The site on this target, a DUF2442 domain-containing protein from Bacillota, poses a mixed chemical problem. Basic side chains on a helix and nearby loops, a pair of acidic residues, an exposed phenylalanine and the backbone groups of a strand all lie within one footprint. A binder, here an antibody Fv, has to meet charged, nonpolar and hydrogen-bonding surfaces at once.

Target sequence: MAKISYVATCADPEGGTLGTLLDIHFHNGQVLLLSLKSKQDDPDFLRLYRNGKLSFPETDGEGIYWRDGPRLSLSEVMEMARET

Starting Fv: VH: DVQLQESGPGLVKPSQSLSLTCSVTGYSIKDDGDLNWIRQFPGNKLEWMGYIDFDGDTEYNPSLKNRVSITRDTSKNQFFLKLNSVTAEDTARYYCTRLYLFGFYWGQGTLVTVSA VL: DIVMTQSQKFMSTSVGDRVSITCKASQNIGKRLAWYQQKPGQSPKLLIYSASYLFTGVPDRFTGSGSGTDFTLTINNMKSEDLADYFCQQMRNYLFTFGAGTKLELK

Predicted starting complex, target first:
Amino acid sequence: MAKISYVATCADPEGGTLGTLLDIHFHNGQVLLLSLKSKQDDPDFLRLYRNGKLSFPETDGEGIYWRDGPRLSLSEVMEMARET
Amino acid sequence: DVQLQESGPGLVKPSQSLSLTCSVTGYSIKDDGDLNWIRQFPGNKLEWMGYIDFDGDTEYNPSLKNRVSITRDTSKNQFFLKLNSVTAEDTARYYCTRLYLFGFYWGQGTLVTVSA
Amino acid sequence: DIVMTQSQKFMSTSVGDRVSITCKASQNIGKRLAWYQQKPGQSPKLLIYSASYLFTGVPDRFTGSGSGTDFTLTINNMKSEDLADYFCQQMRNYLFTFGAGTKLELK
């Protein structure tokens, strides 16, 4: 199982409430662009968006989190990727 | 279109406080993004001073935290910079900026000179 | 503090050239880097975000590359309106810091 090396953000060309893709880079060199569309009604993600904090994800290698905010486990990330 | 416009005194005496207003048009400041103050010194060096988010939470540059405060008035769609105990080294062009999505959007900037 | 270093303060170029401006971070910032253009008498304007993504309305002759500590802004087919100061800025943490800038000048 490859661990997450770092995460960045970019604009979602398809739009959506959060307007953001996670640009996820794994230690094995793989890259995943993850839509946050499934979180468009999640109040924790809407707060991050309104505060300008959505663009500051962190990783511990096994998930993606925001300071004082939500966490996405690696299994949740993969589930979100399959749902699109 | 979103516009950010700085205003305030262009000249401040040493040891006094610098007070600036940023007037925002084109969106409501309670809706999104961080509102920041960034200054540009003679010689072009840029320094982030701090922000206030739409919840009213602030963070400041540690080099300035004892001197700087940022507040807002959402009913006027304005936010404010106060910098205490100024010296000539605080002479700079002061920008209000919006951190929106992925980067800073800048106002026009206002020059503040600190001189006796 | 994350120190952002732009080693070239000035670069001489000609219309039509390919120009590369570099920026180095004192620690790993992933892709959390923005590039700004500032023309004389104007405020900075966002060109590139997250190291390599073009901001809306920016000509596609601008490209950004790099990750970790070493970043490059490239202007393909340099035009006279591209003569400006260019600043990098880290977005890794909330203590935002900027490079000192690189001024493009005509030869």

The structures and outcomes below all come from computer prediction, and none has been checked by experiment. H: and L: mark the antibody's heavy and light chains, each numbered sequentially, and residues without a prefix belong to the target. Each step is compared with the parent sequence, the best design up to that point.

## Step 1: L:Tyr49

The mutation puts isoleucine in place of L:Tyr49, a framework residue that rests on Cys10 and hydrogen-bonds to the Ala11 backbone. My guess, from the prediction, is that it weakens binding greatly. No reliable complex emerges. Isoleucine is shorter and has no hydroxyl, so it probably cannot reproduce either contact. The parent sequence stays.

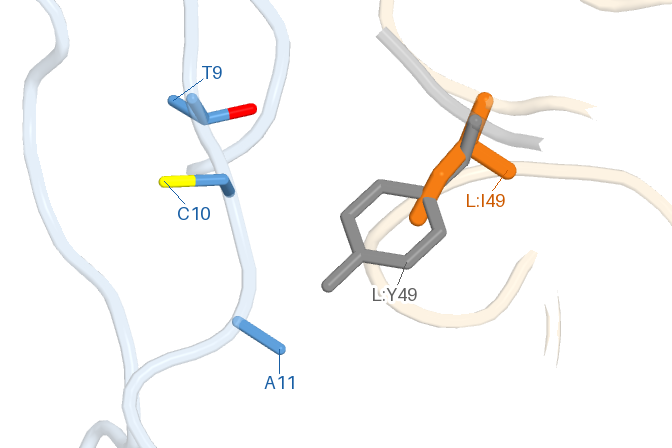
Isoleucine in place of L:Tyr49 near Thr9, Cys10 and Ala11, with the old side chain gray, the new one orange and target residues blue. Dashes in these pictures mark polar contacts in a single prediction; a bond that most other predictions lack is treated as absent in the text.

## Step 2: L:Asn93

Threonine goes in place of L:Asn93, a CDR-L3 residue with no consistent target contact. Taken alone, this variant is predicted to bind less tightly than the parent sequence, and is dropped. Its placement is uncertain, and contacts do not explain the loss. A β-branched residue might disturb the loop's shape.

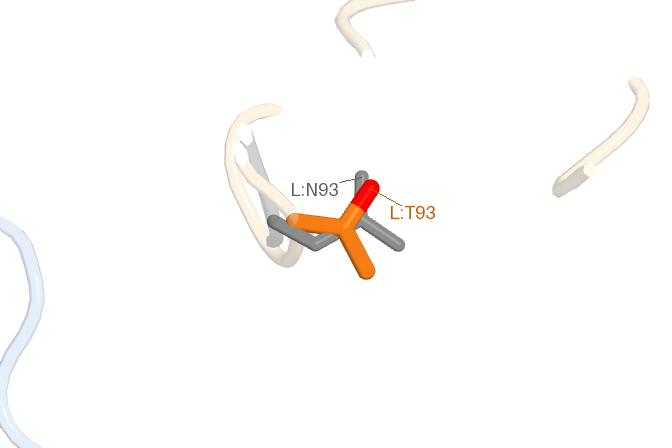
Threonine in place of L:Asn93, with no target residue near enough to show.

## Step 3: L:Tyr94

Aspartate goes in place of L:Tyr94, which lies against Lys53, Phe56 and Arg67 from CDR-L3. The predicted outcome is a much less stable complex, with no dependable geometry. Although an acid might seem suited to two basic neighbours, it probably cannot replace a broad ring that covers all three residues. Tyrosine stays.

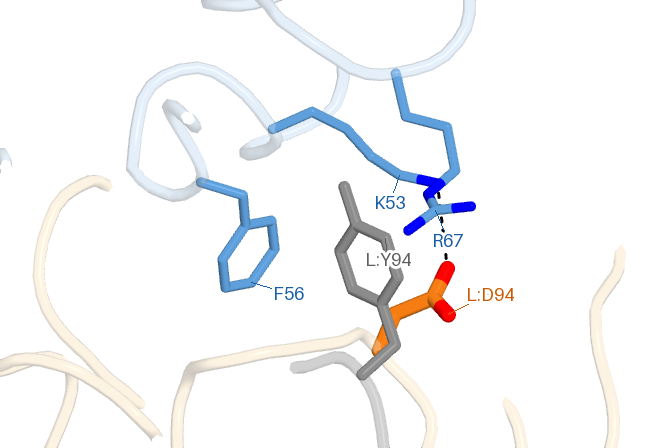
Aspartate in place of L:Tyr94, beside Lys53, Phe56 and Arg67.

## Step 4: L:Met91

Leucine goes in place of L:Met91, another CDR-L3 residue touching Phe56. Modelled binding after this mutation is far weaker, and the Fv finds no settled position. Both side chains are nonpolar, so shape is the likely issue: flexible methionine may fit around the ring where branched leucine cannot. Methionine stays.

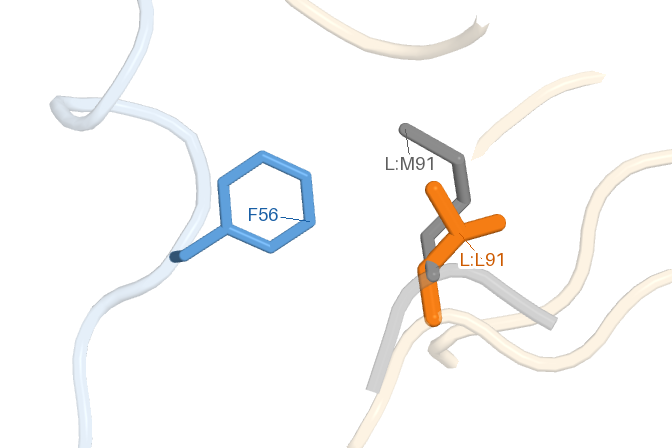
Leucine in place of L:Met91, next to Phe56.

## Step 5: L:Tyr53

Phenylalanine goes in place of L:Tyr53 in CDR-L2, which contacts Cys10 and hydrogen-bonds to Asp23. In the computational screen, this mutation is predicted to weaken binding sharply, and it is discarded. No trustworthy structure results, but only the hydroxyl has been removed, which points to its bond with Asp23.

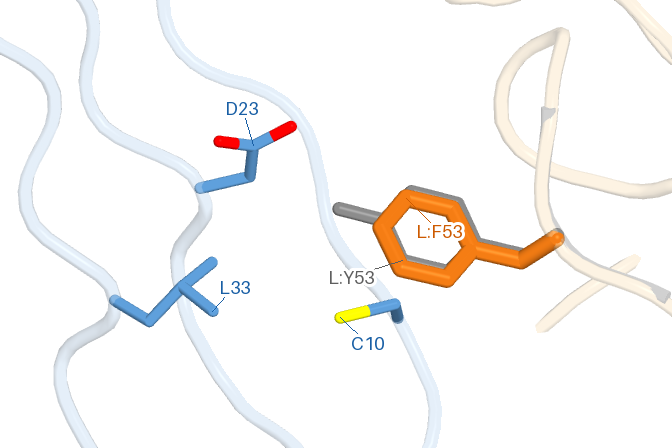
Phenylalanine in place of L:Tyr53, with Cys10, Asp23 and Leu33.

## Step 6: H:Asp53

Tyrosine goes in place of H:Asp53, a CDR-H2 residue that touches Asn51 and forms a salt bridge with Lys53. Going by the model, my guess is that binding becomes much weaker. The docking is unreliable, plausibly because a bulky neutral ring both removes the charge pair and crowds Asn51. Aspartate stays.

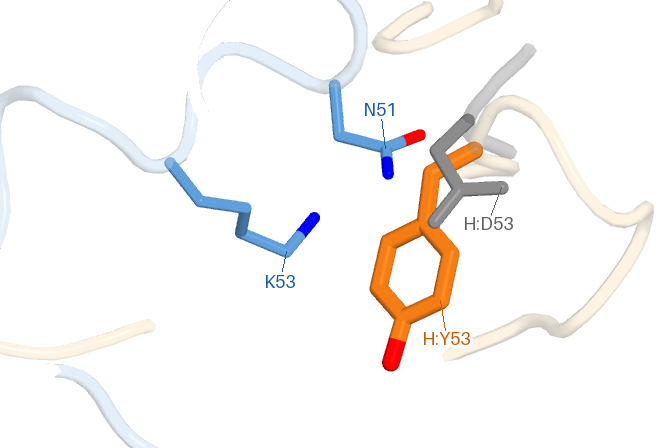
Tyrosine in place of H:Asp53 near Asn51 and Lys53, with the variant laid onto the earlier design's pose.

## Step 7: L:Lys31

Arginine goes in place of L:Lys31 in CDR-L1, which lies along Tyr6 and pairs with Asp23. By the prediction, this variant may well bind less tightly than the parent sequence, and its pose is unresolved. The charge is conserved, so the larger guanidinium group may simply fit less well. Lysine stays.

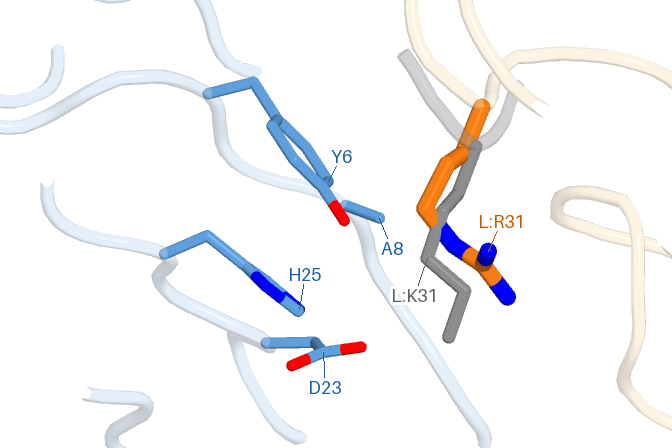
Arginine in place of L:Lys31, among Tyr6, Ala8, Asp23 and His25.

## Step 8: H:Lys30 and H:Phe54

This step combines alanine in place of H:Lys30 with tyrosine in place of H:Phe54. The CDR-H1 lysine has no lasting target contact, while the CDR-H2 ring rests on Arg50 and Asn51. The computed outcome is a less stable complex, and the pair is dropped. With two mutations and no credible structure, the cause cannot be assigned.

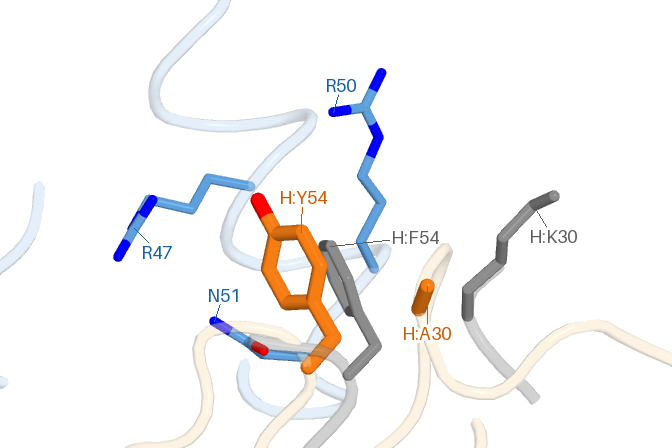
Tyrosine in place of H:Phe54 and alanine in place of H:Lys30, with Arg47, Arg50 and Asn51.

## Step 9: H:Asp31

Threonine goes in place of H:Asp31, a CDR-H1 residue that only grazes Arg50. Predicted binding after this mutation is stronger, and the variant becomes the parent sequence. Threonine also just grazes Arg50, and the salt bridge from L:Arg92 to Glu58 disappears, so contacts do not explain the gain. Removing one charge from an aspartate-rich loop may ease internal repulsion.

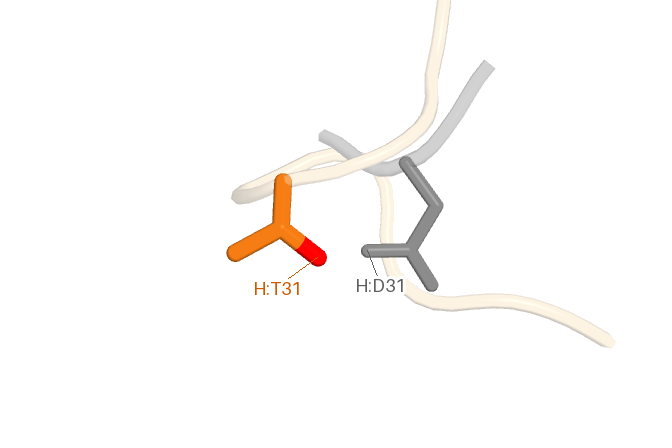
Threonine in place of H:Asp31, with the old binder laid onto the new pose and no target residue near enough to show.

## Step 10: H:Phe54

The mutation is tyrosine in place of H:Phe54, which now touches Asn51 and makes a backbone hydrogen bond to it. The screen predicts about the same binding, so phenylalanine stays. Tyrosine keeps the backbone bond and leans on Arg50, and its hydroxyl seems to add little. This casts some suspicion on the alanine in step 8, although the parent sequence differed there.

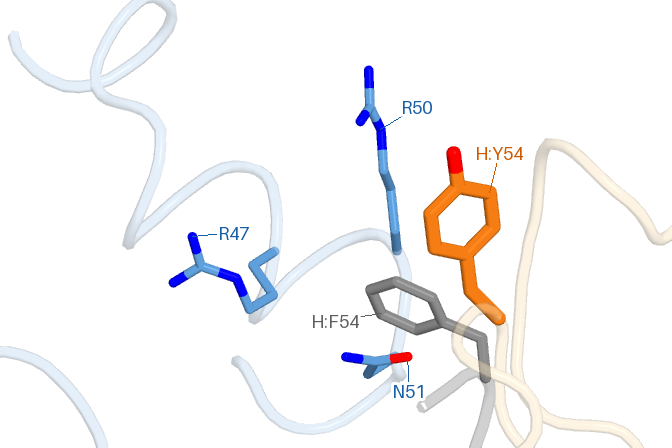
Tyrosine in place of H:Phe54, beside Arg47, Arg50 and Asn51.

## Step 11: L:Arg32

Serine goes in place of L:Arg32 in CDR-L1, which hydrogen-bonds to the backbones of Val7 and Pro57 and lies against Phe56 and Pro57. My guess, based on the modelling, is that this weakens binding severely. No convincing complex forms, probably because serine is too short to reach those backbone groups. The mutation is dropped.

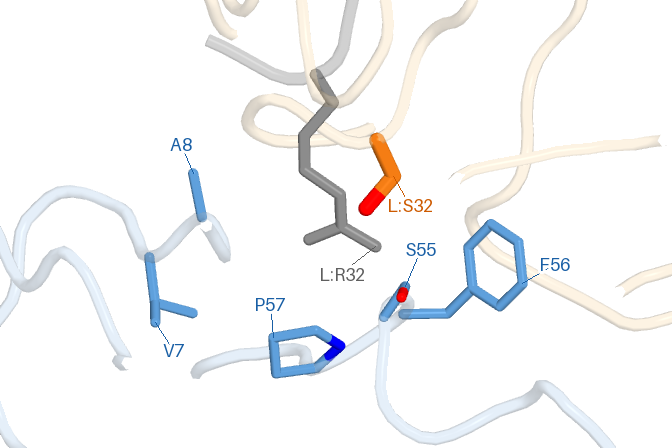
Serine in place of L:Arg32, with Val7, Ala8, Ser55, Phe56 and Pro57.

## Step 12: H:Asp32

Glutamate goes in place of H:Asp32, a CDR-H1 residue now in only marginal contact with Arg50. Taken alone, this variant is expected to bind more tightly than the parent sequence, which it replaces. Contact with Arg50 remains faint, while L:Arg92 regains its salt bridge with Glu58. The longer side chain may bring its charge nearer Arg50, but local contacts offer no clear explanation.

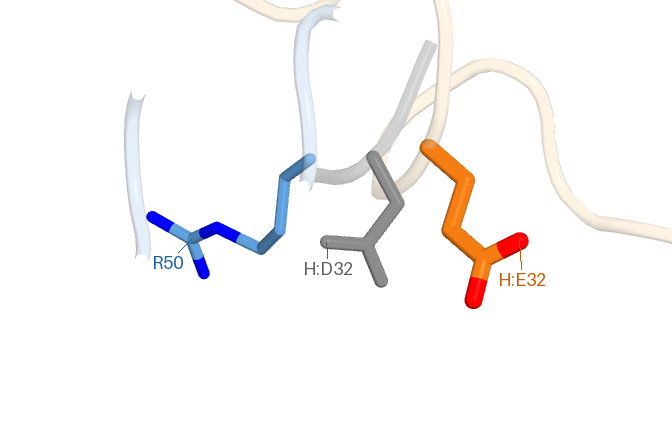
Glutamate in place of H:Asp32, near Arg50.

## Step 13: H:Asp34 and L:Arg32

This step combines asparagine in place of H:Asp34 with glutamine in place of L:Arg32. The CDR-H1 aspartate brushes Asn51 and Lys53. The arginine bonds to the Val7 and Pro57 backbones and touches Ala8, Phe56 and Pro57. The predicted outcome is a far more stable complex, and both mutations enter the parent sequence.

H:Asn34 hydrogen-bonds to the Asn51 backbone, while L:Gln32 keeps only the bond to Pro57. Elsewhere, H:Tyr100 packs against Tyr49, L:Tyr53 against Asp23, and the H:Phe102 backbone bonds to Ser55, though H:Phe54 loses its bond to Asn51. Neutral amides may satisfy backbone groups without the cost of burying a charge, and glutamine has reach that serine lacks. Neither mutation can be credited separately.

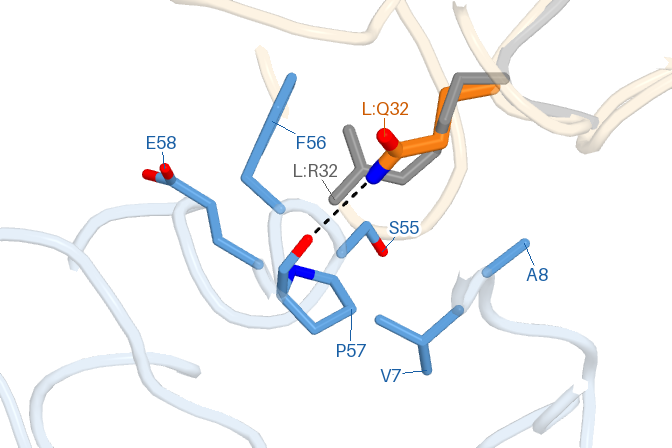
Glutamine in place of L:Arg32, with Val7, Ala8, Ser55, Phe56, Pro57 and Glu58.

## Step 14: L:Tyr49

Threonine goes in place of L:Tyr49, which still contacts Cys10 and bonds to the Ala11 backbone. Computed binding after this mutation is weaker, so tyrosine stays. Threonine scarcely reaches Ala11, and surrounding contacts shift, with L:Lys31 leaving Tyr6 and L:Asn28 bonding to it. Together with the isoleucine result, this suggests that a short side chain cannot span the gap, even with a hydroxyl.

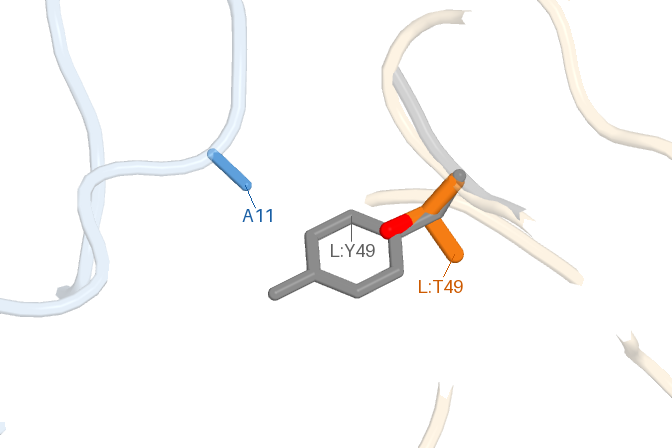
Threonine in place of L:Tyr49 near Ala11, with the old binder laid onto the new pose.

## Step 15: H:Phe54 and L:Tyr53

Tyrosine in place of H:Phe54 accompanies phenylalanine in place of L:Tyr53. The heavy-chain ring covers Arg47, Arg50 and Asn51, while the light-chain tyrosine touches Cys10 and bonds to Asp23. The screen predicts much weaker binding, and the pair is discarded.

H:Tyr54 loses Arg47, and L:Phe53 shifts to Ala11 and Pro13. The salt bridge from L:Lys31 to Asp23 also goes, as does the bond from L:Gln32 to Pro57. Given the single mutations in steps 5 and 10, the missing light-chain hydroxyl is the likelier cause.

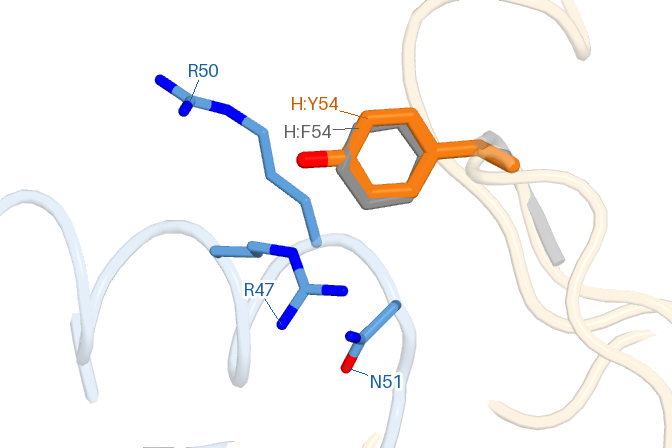
Tyrosine in place of H:Phe54, with Arg47, Arg50 and Asn51.

## Step 16: H:Leu101 and L:Phe96

Methionine in place of H:Leu101 comes with tyrosine in place of L:Phe96. The CDR-H3 leucine sits against Tyr49 and Leu54, and the CDR-L3 phenylalanine against Phe56. My guess from the computed result is that the pair weakens binding, and it is not kept.

H:Met101 retains Tyr49, trades Leu54 for Gly19 and makes a backbone bond to Ser55, while L:Tyr96 still meets Phe56. Hydrogen bonds from H:Tyr51 to Arg67, H:Phe102 to Ser55 and L:Gln32 to Pro57 are lost. Either mutation could be nudging the interface out of alignment.

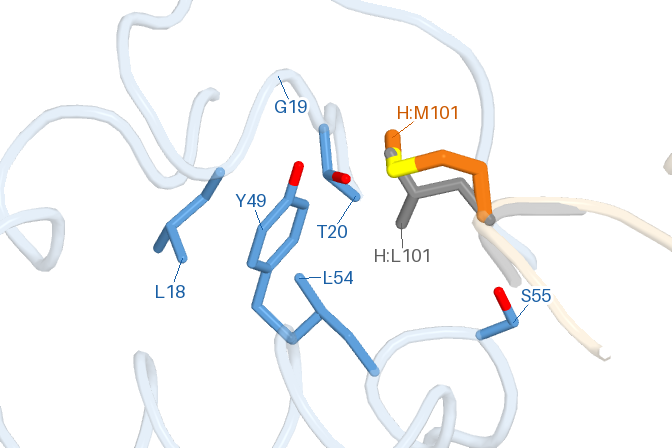
Methionine in place of H:Leu101, among Leu18, Gly19, Thr20, Tyr49, Leu54 and Ser55.

## Step 17: H:Phe102 and L:Ser50

Leucine in place of H:Phe102 joins aspartate in place of L:Ser50. The CDR-H3 phenylalanine covers Thr9, Cys10 and Ala11 and makes a backbone bond to Ser55, while the CDR-L2 serine bonds to the Thr9 backbone. This variant is predicted to bind far less tightly than the parent sequence, and is dropped.

H:Leu102 holds no steady contact, L:Asp50 moves to Cys10 and Ala11, bonding to the latter's backbone, and H:Tyr51 loses its bonds to Lys53 and Arg67. Reduced cover over the strand and a new charge beside it are both plausible causes.

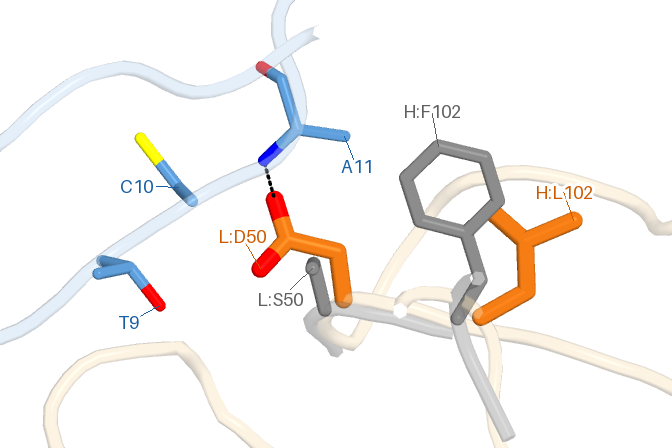
Leucine in place of H:Phe102 and aspartate in place of L:Ser50 near Thr9, Cys10 and Ala11, with the old binder laid onto the new pose.

## What this target wants

The best design is the one from step 13, carrying H:Thr31, H:Glu32, H:Asn34 and L:Gln32. Its modelled interface is confident, and it is predicted to bind far better than the starting Fv.

Final Fv: VH: DVQLQESGPGLVKPSQSLSLTCSVTGYSIKTEGNLNWIRQFPGNKLEWMGYIDFDGDTEYNPSLKNRVSITRDTSKNQFFLKLNSVTAEDTARYYCTRLYLFGFYWGQGTLVTVSA VL: DIVMTQSQKFMSTSVGDRVSITCKASQNIGKQLAWYQQKPGQSPKLLIYSASYLFTGVPDRFTGSGSGTDFTLTINNMKSEDLADYFCQQMRNYLFTFGAGTKLELK

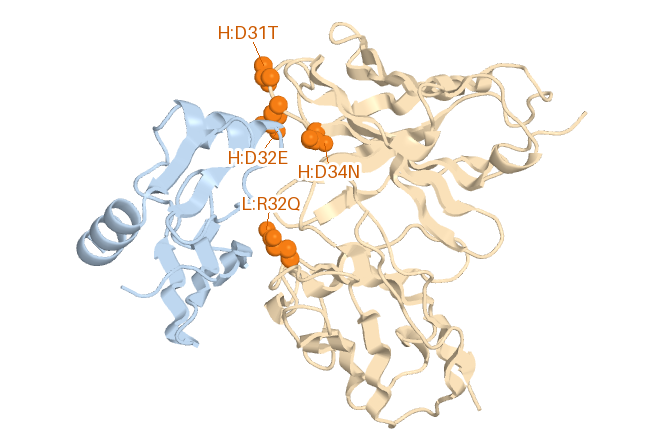
The whole final complex, with the target pale blue, the binder pale orange and the side chains that differ from the start as orange spheres.

The predictions favor nonpolar cover around Phe56, supplied by L:Met91, L:Tyr94, L:Phe96 and H:Leu99. Along Thr9 to Ala11 they favor aromatic residues, notably L:Tyr49 with its long reach, and probably H:Phe102. Asp23 appears to want both the hydroxyl of L:Tyr53 and the lysine at L:31.

On the basic side, the predictions favor the acid at H:53 facing Lys53, and either phenylalanine or tyrosine at H:54. H:Asp55 and H:Glu59 pair with Arg47 and Arg67 but remain untested. Near Arg50, threonine at H:31 and glutamate at H:32 are preferred to aspartates. Amides at H:34 and L:32, tested only together, suit the backbones of Asn51 and Pro57.

The predictions argue against shortening side chains that reach the target's backbone, removing the hydroxyl facing Asp23, and trading L:Tyr94 for an acid or H:Asp53 for a ring. Even conservative swaps, such as leucine for L:Met91 or arginine for L:Lys31, are predicted to cost binding here.